A minibinder against an AAA+ ATPase domain-containing protein from Enterobacteriaceae

The binder covers a strand near the C-terminal end of the target sequence, along with a neighbouring helix and a loop from early in the chain. The target is an AAA+ ATPase domain-containing protein from Enterobacteriaceae, possibly just one domain of it. All structures and outcomes described here are computed, not measured.

Target sequence: MAEKKKKTITGQVLNSIKINKLKCINGLNEIIFKPHALTAILGPNGSGKSTILHAIASIYMPEKGFPGEDHRLMHFFPRSPHAEWNGSDFIVNLTYRKDGVMIENELKNYGKADVRGSRWIQIYARRPLREVYYLGIDKCVPIIESEKKNNIQYETSSVSNDLITNILHYASYILNKPYTSFNQHQQPNGKILIGVESEGLAYSSLSMSAGEQKIFLILETILKADKNALILIDELDLLLHDEALKKLIDVISTHAEDKNKQIIFTTHREMVTTLSDKINIRALLQIGHCCK

Starting binder: GLRLISVEARGDRVTVTVESDAPVRVPPESSDPNQVMIADIKQAKGRIVRVTFVAPPSLRAFILEAGDDVVRVPAARIQAALREARRRERQ

The two are predicted to dock like this:
Amino acid sequence: MAEKKKKTITGQVLNSIKINKLKCINGLNEIIFKPHALTAILGPNGSGKSTILHAIASIYMPEKGFPGEDHRLMHFFPRSPHAEWNGSDFIVNLTYRKDGVMIENELKNYGKADVRGSRWIQIYARRPLREVYYLGIDKCVPIIESEKKNNIQYETSSVSNDLITNILHYASYILNKPYTSFNQHQQPNGKILIGVESEGLAYSSLSMSAGEQKIFLILETILKADKNALILIDELDLLLHDEALKKLIDVISTHAEDKNKQIIFTTHREMVTTLSDKINIRALLQIGHCCK
Amino acid sequence: GLRLISVEARGDRVTVTVESDAPVRVPPESSDPNQVMIADIKQAKGRIVRVTFVAPPSLRAFILEAGDDVVRVPAARIQAALREARRRERQ
């Protein structure tokens, strides 16, 4: 009889990243992602916030047989005649448990030698193991109407009763609107459509605001992830008013602390500094433009 | 208001402590014009805010703003804090 698979690595924490050179970032001192489960990278647009998330997204790989995204440095930093990324260099500090032993402050170096034809130092099949999700700006693309009365082609995915209940509860709180139903419909082309019911009215994702869609996507991603997961969210504040943003941060910070998840997000909204009792605030200061 | 309480260092990290009744920000003129710099902002309970950073060698001043109020910490004070920290660490 096959026993349930156990993860080889557990207890993962990304303690810090130091970027000596990556894209326009040069000599960025260590960014520490402790003591809170949530870290806000705060800075103006064009300051290199997304570059930091791209580097972090590429640190880990998913363990075979377990969920997680597999992001690669070459995907975010593709080679071109004008951008070979030679001399890229960043260092991460990791904590994890292997074979019952806690390994703390292990350093891993990523980059490319400053020579023609070099390759990225970390080979994709040898990266540390972790469940990772990256929610970039483009994940909240408005859904174009494709629903017809011939919805036989859709497969509706049911979520566990506890997960659905939590998503509806938190979305209602964040958006100050009572939601009573949440469904996902997978189309044959792989697109996922969201359906909601509120105040007795059922409406498809085509009638939802981009902000509503974003909240549901974020909540589903975070609540469905396993413990020790790393969730990266670019421009958390985009399409959200300050009140909704504050409520969202309150919800996901509490959940991440309770379930041992780690969340790193970018924002330009200075209001997050008032939340430093719950999240790590890391203000990125840039006088010049990063990679115009 | 915004009021400077202390400038202290541990190792190469400088912590500026202020009292503020509004969100604290670090404006661009407080950083090295040719370098990206990171500042850790921690609001303790009440009105106390601690901002921690590694000062680049060319930093002339570290500036904090809150609302219309400004606090300017000159490089001399930052370097004095760093020298004091190095002296304490030498046994």
């Amino acid at each position: 009889m096959a026993e349930k698979k156990k993860k080889t690595i557990t207890g993962q924490v990304l303690n810090s990243i130091k970027i000596n050179k990556l894209k326009c970032i040069n000599g960025l001192n260590e960014i520490i992602f402790k003591p809170h489960a949530l870290t806000a990278i705060l800075g103006p647009n064009g300051s290199g916030k997304s570059t930091i998330l791209h580097a972090i997204a590429s640190i880990y790989m998913p363990e075979k047989g377990f969920p997680g995204e597999d992001h690669r440095l070459m995907h975010f930093f593709p080679r071109s005649p004008h951008a070979e990324w030679n001399g890229s260099d960043f260092i991460v500090n990791l904590t994890y448990r292997k074979d019952g032993v806690m390994i703390e402050n292990e350093l891993k170096n990523y980059g490319k030698a400053d020579v023609r034809g070099s390759r990225w130092i970390q080979i994709y099949a040898r990266r540390p193991l972790r469940e990772v999700y990256y929610l970039g700006i483009d994940k909240c693309v408005p859904i174009i109407e494709s629903e017809k009365k011939n919805n036989i082609q859709y497969e509706t995915s049911s979520v566990s009763n506890d997960l659905i209940t939590n998503i509806l509860h938190y979305a209602s709180y964040i958006l100050n609107k009572p939601y009573t139903s949440f469904n996902q419909h997978q189309q044959p082309n792989g697109k996922i459509l969201i359906g909601v019911e509120s105040e007795g009215l059922a409406y498809s994702s085509l009638s939802m605001s981009a902000g509503e869609q974003k909240i549901f996507l974020i909540l589903e991603t975070i609540l469905k992830a396993d413990k020790n997961a790393l969730i990266l969210i670019d421009e958390l504040d985009l399409l959200l008013h300050d009140e909704a943003l504050k409520k969202l941060i309150d919800v996901i910070s509490t959940h991440a602390e309770d379930k041992n998840k780690q969340i790193i997000f970018t924002t330009h909204r200075e209001m997050v500094t008032t939340l430093s009792d719950k999240i790590n605030i890391r203000a990125l200061l840039q006088i010049g433009h990063c990679c115009k | 208001g915004l009021r400077l309480i202390s400038v202290e260092a541990r190792g190469d990290r400088v912590t500026v402590t202020v009292e503020s009744d509004a969100p604290v920000r670090v404006p661009p003129e407080s950083s090295d014009p040719n370098q990206v710099m990171i500042a850790d902002i921690k609001q303790a309970k009440g009105r106390i805010v601690r901002v921690t950073f590694v000062a680049p060698p060319s930093l002339r001043a570290f500036i904090l703003e809150a609302g219309d109020d400004v606090v300017r910490v000159p490089a001399a004070r930052i370097q004095a804090a760093l020298r004091e920290a190095r002296r304490r660490e030498r046994q």

The binder's fourth strand pairs with the target strand, binder Met37, Ala39 and Ile41 making backbone hydrogen bonds with target Leu285, Ala283 and Ile281, respectively. Binder Asp40 adds a salt bridge to target Arg282. Each round makes substitutions in the current lead, the best binder so far.

Round 1 makes K42Q in the fourth strand, where the lysine hydrogen-bonds to the backbone of target Ser276. The variant ranks about the same and is not kept. Glutamine only grazes Ser276, which suggests that the lysine's bond contributes little.

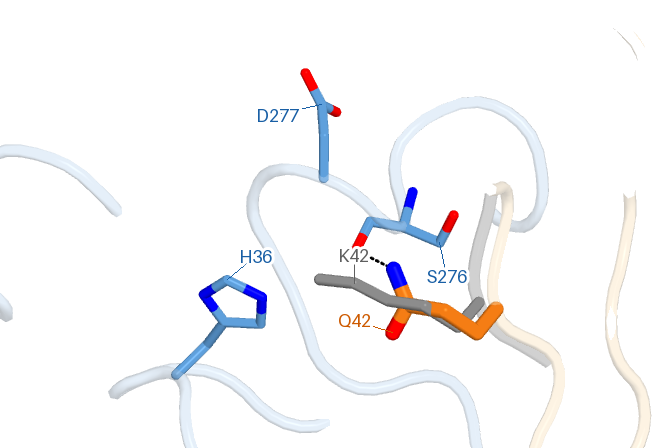
K42Q beside target His36, Ser276 and Asp277, with the old side chain gray, the new one orange and target residues blue. Only one of the repeated predictions is pictured each time, with dashes for its possible hydrogen bonds; a bond that most other predictions lack is treated as absent in the text.

Round 2 tries R13V+A39I. Binder Arg13, in the second strand, brushes target Glu30 and Ile32, while Ala39 pairs with target Ala283. Predicted affinity is lower, and no reliable bound structure emerges. A branched side chain may crowd the paired strands, though either substitution could be responsible.

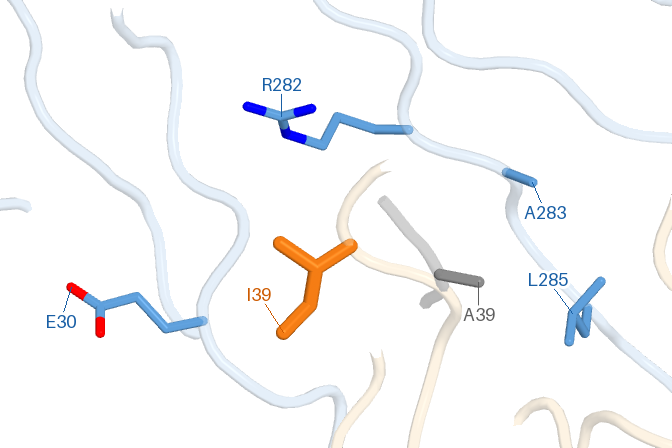
A39I laid onto the earlier design's pose, near target Arg282, Ala283 and Leu285.

In round 3, I41R replaces a side chain resting against target Thr273 and Ile281. The variant is less likely to bind, by the model, and cannot be placed with confidence. A long, charged arginine probably suits this largely nonpolar contact poorly.

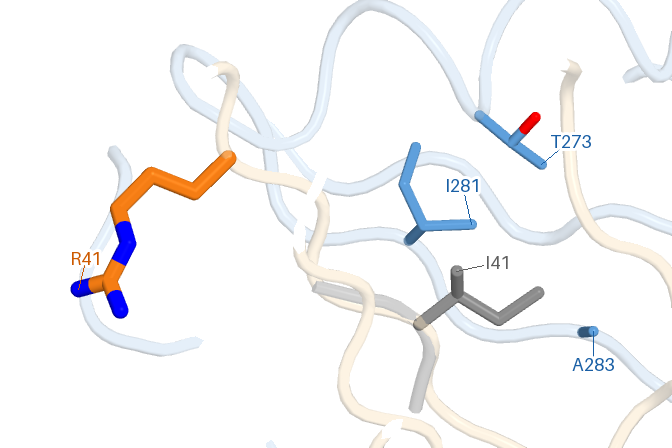
I41R laid onto the earlier design's pose, near target Thr273, Ile281 and Ala283.

Round 4 makes I38F+K42D. Binder Ile38 sits among target Ile31, Arg282, Ala283 and Leu284, and Lys42 bonds to target Ser276. The design ranks lower, and its placement is uncertain. The ring may be too bulky, or aspartate may be unwelcome beside a backbone carbonyl.

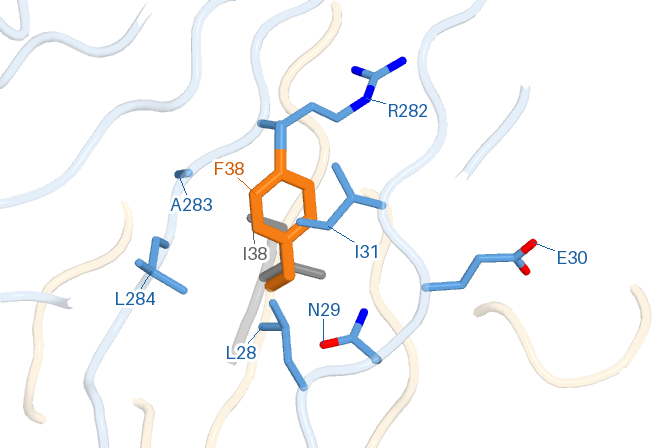
I38F among target Leu28, Ile31, Arg282 and Leu284.

Round 5, M37L+I38Y, alters the same isoleucine and the methionine lying against target Leu285. The modelled interaction gets weaker. With no dependable pose to inspect, crowding by tyrosine is only a guess, and leucine may also contribute.

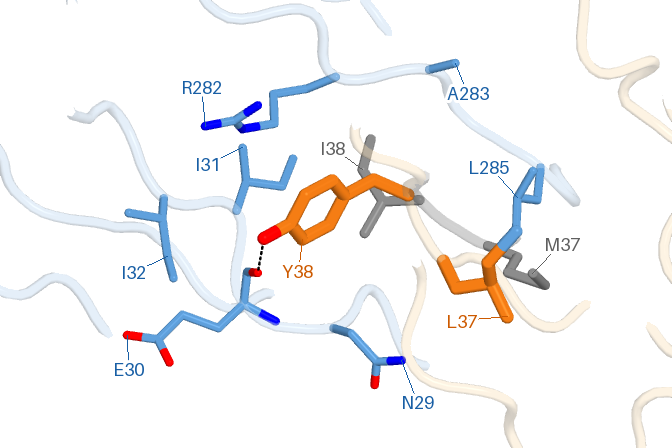
M37L+I38Y near target Ile31, Arg282, Ala283 and Leu285.

Round 6 brings A39W+K42H to the residues bonded to target Ala283 and Ser276. The variant ranks lower, leaving the starting binder as the current lead. No convincing complex is predicted. As in round 2, a larger residue at binder position 39 may obstruct strand pairing, but neither round isolates it.

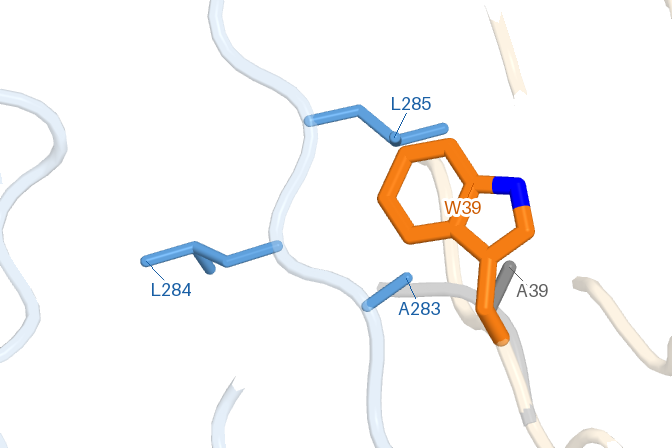
A39W laid onto the earlier design's pose, beside target Ala283, Leu284 and Leu285.

Round 7 tries P28F+Q43S. Binder Pro28, in the third strand, scarcely reaches target Gln286, and the backbone of binder Gln43 bonds to target Ser276. Predicted affinity is far higher, and this becomes the current lead. Phe28 lies against target Leu285, Gln286 and Ile287, while Ser43 keeps the Ser276 bond and adds one to the backbone of target Thr273. Binder Ile38 also reaches target Leu28. Both nonpolar burial and the new hydrogen bond plausibly help, in unknown shares.

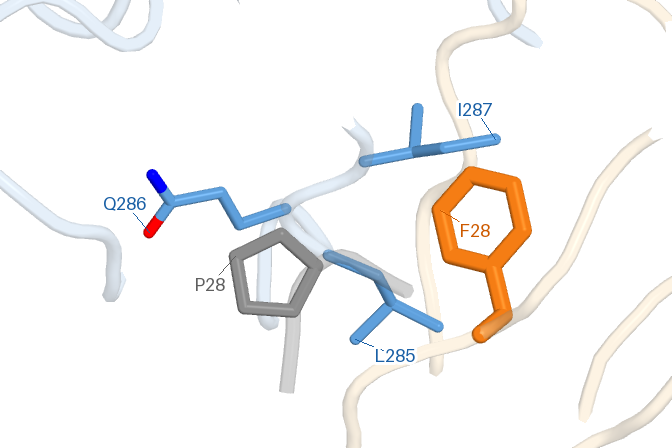
P28F beside target Leu285, Gln286 and Ile287, with the old binder laid onto the new pose.

In round 8, V36S replaces a fourth-strand valine that touches target Leu28. The modelled interaction gets much stronger, and the substitution is carried forward. Serine retains that contact and bonds to the backbone of target Asn26 through both its own backbone and its hydroxyl. The target loop apparently favors a small residue that can satisfy its polar groups.

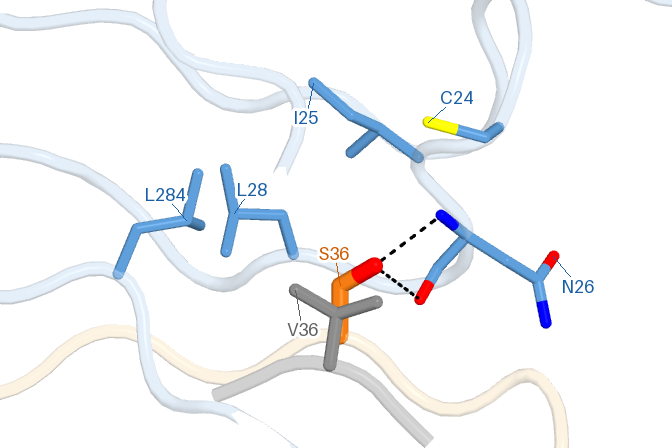
V36S near target Ile25, Asn26, Leu28 and Leu284.

Round 9 makes F28A+I38V. Binder Phe28 covers target Leu285 through Ile287 and by now makes backbone bonds with target Gln286 and Gly288, while Ile38 occupies its site between the target's loop and strand. The variant ranks lower and is dropped. Alanine keeps only the Ile287 contact, and valine loses target Ala283. Reduced packing at either position probably outweighs the contacts gained by binder Ser30 and Gln35.

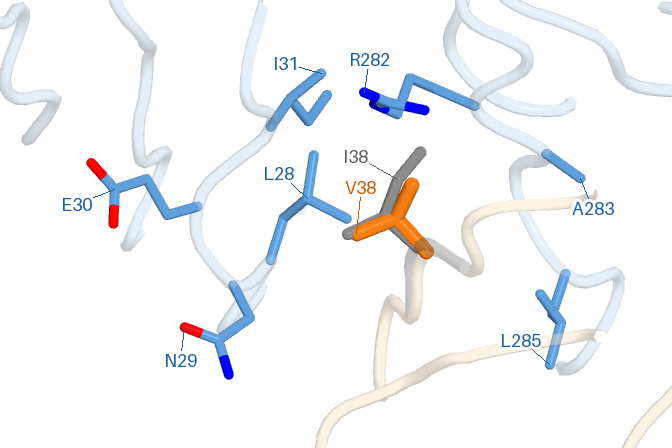
I38V among target Leu28, Ile31, Arg282 and Ala283.

Round 10 tests P27S+K42Q. Binder Pro27, in the third strand, skims target Gln286 and Gly288, and Lys42 now hardly meets target Ser276. The design ranks higher and becomes the current lead. Ser27 makes little contact, but Gln42 rests on Ser276 and bonds to its backbone and side chain. Binder Asn34 and Gln35 gain bonds to target Asn26, and Asn34 also to Gln286, while binder Phe28 loses its backbone bonds and its Gln286 packing. Since K42Q alone was neutral in the starting binder, removing proline may let the interface resettle, although the intervening substitutions could also matter.

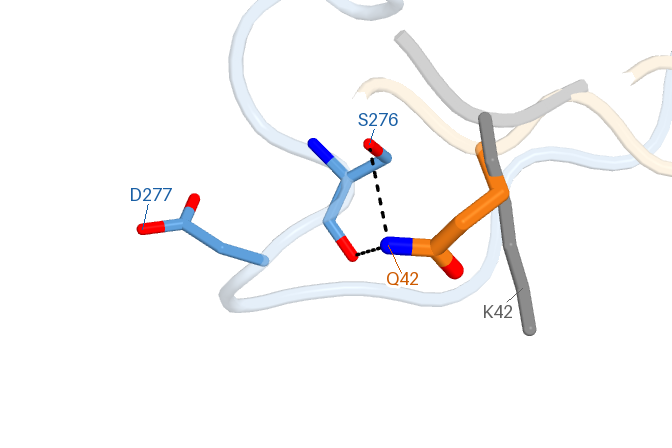
K42Q beside target Ser276 and Asp277.

Round 11 introduces S30I+S36L. Binder Ser30, in the third strand, lightly touches target Ile287, whereas Ser36 contacts target Ile25 and Leu28 and bonds to Asn26 and Gln286. Predicted affinity is far lower. Ile30 meets target Gln286, and Leu36 spreads onto target Leu284 and Ile287 but loses the serine's hydrogen bonds. Binder Phe28 also leaves Ile287. Together with round 8, this suggests that extra packing cannot replace the bonds at position 36, though S30I may share the blame.

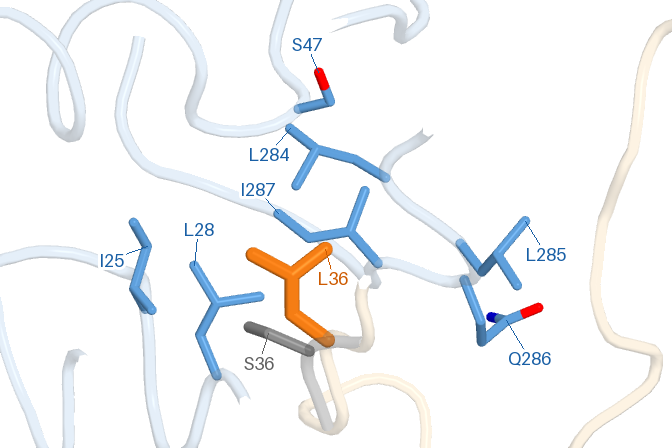
S36L among target Ile25, Leu28, Leu284, Gln286 and Ile287.

Round 12, S30E+Q42R, changes the serine near target Ile287 and the glutamine bonded to target Ser276. By the model, binding is less likely. Glu30 remains peripheral, Arg42 only brushes Ser276, and binder Asn34 loses its bond to target Gln286. The lost hydrogen bonds are a plausible cause, but the effects of the new charges cannot be separated.

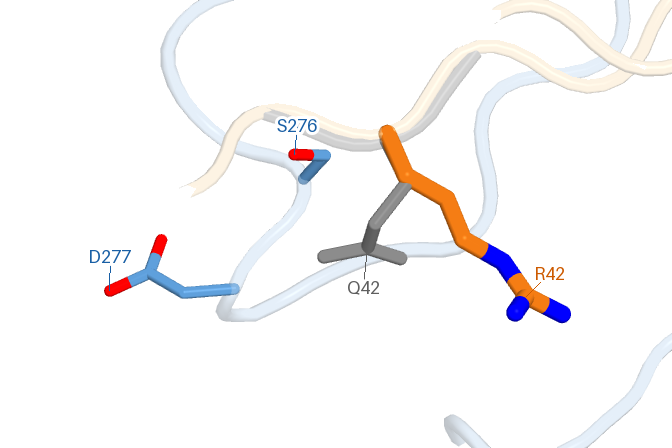
Q42R beside target Ser276 and Asp277.

Round 13 applies I38Y alone to the residue nestled among target Leu28, Ile31, Arg282, Ala283 and Leu284. The modelled interaction weakens. Tyrosine gains a bond to the backbone of target Glu30 but loses Ala283, while binder Asn34 and Ser36 lose bonds to target Gln286, and binder Gln35 to target Ile287. The larger ring seems to fit only at its neighbours' expense.

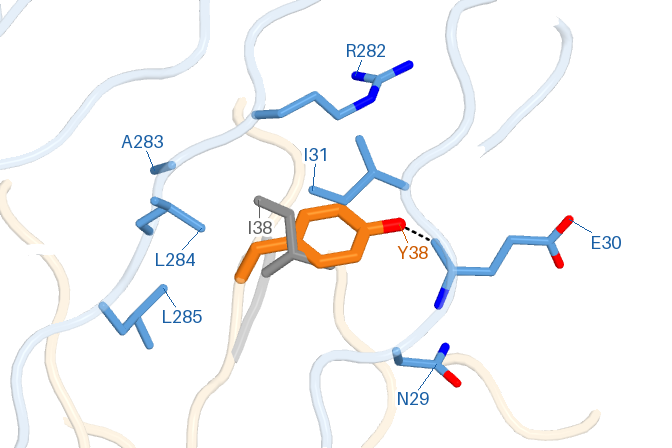
I38Y near target Glu30, Ile31, Arg282, Ala283 and Leu284.

Round 14 makes Q35S+F62Y. Binder Gln35 bonds to the backbones of target Asn26, Gly27 and Ile287, and Phe62, in the sixth strand, just reaches target Leu285. The variant ranks far lower. Tyr62 now leans on Leu285, but Ser35 keeps only the Ile287 bond, and binder Asn34 and Ser36 lose bonds too. Serine is probably too short to bridge to the target loop, although an effect of tyrosine cannot be excluded.

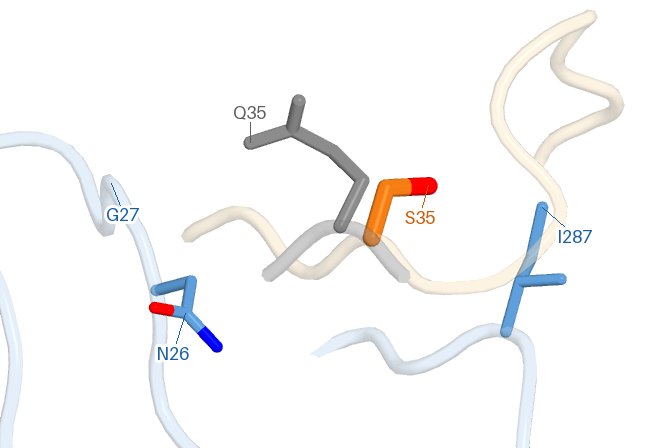
Q35S near target Asn26, Gly27 and Ile287.

The best design is the lead from round 10, which carries P27S+P28F+V36S+K42Q+Q43S. It ranks far higher than the starting binder, and its interface is confidently predicted.

Its sequence: GLRLISVEARGDRVTVTVESDAPVRVSFESSDPNQSMIADIQSAKGRIVRVTFVAPPSLRAFILEAGDDVVRVPAARIQAALREARRRERQ

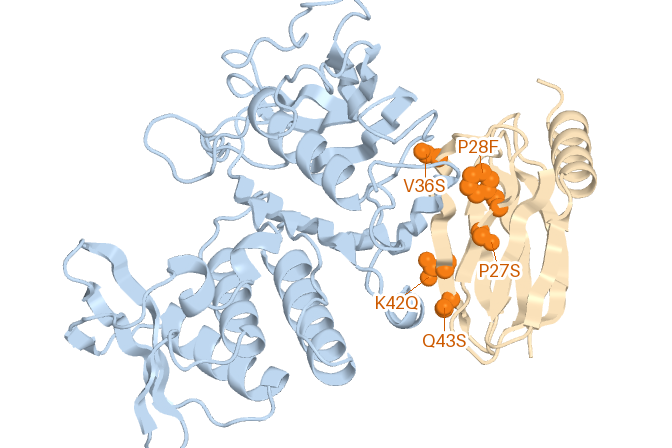
The whole final complex, with the target pale blue, the binder pale orange and side chains that differ from the start as orange spheres.

The predictions favor a binder strand that pairs with target Ile281 through Ile287 and is secured by hydrogen bonds at both ends. In the middle, they favor isoleucine at binder positions 38 and 41 and probably a small residue at 39, with Met37 and the Asp40 salt bridge retained. Toward the target's Asn26 loop, a small polar serine at binder position 36 has the clearest support, alongside a longer polar glutamine at 35. Binder Phe28 over target Leu285 and Ile287, and binder Gln42 and Ser43 near target Ser276, are also favored, though their gains come only in paired substitutions. The predictions argue against tyrosine at binder position 38, arginine at 41 and nonpolar side chains at 36, and more tentatively against any other resizing of 38, enlarging 39, or shortening 28 or 35.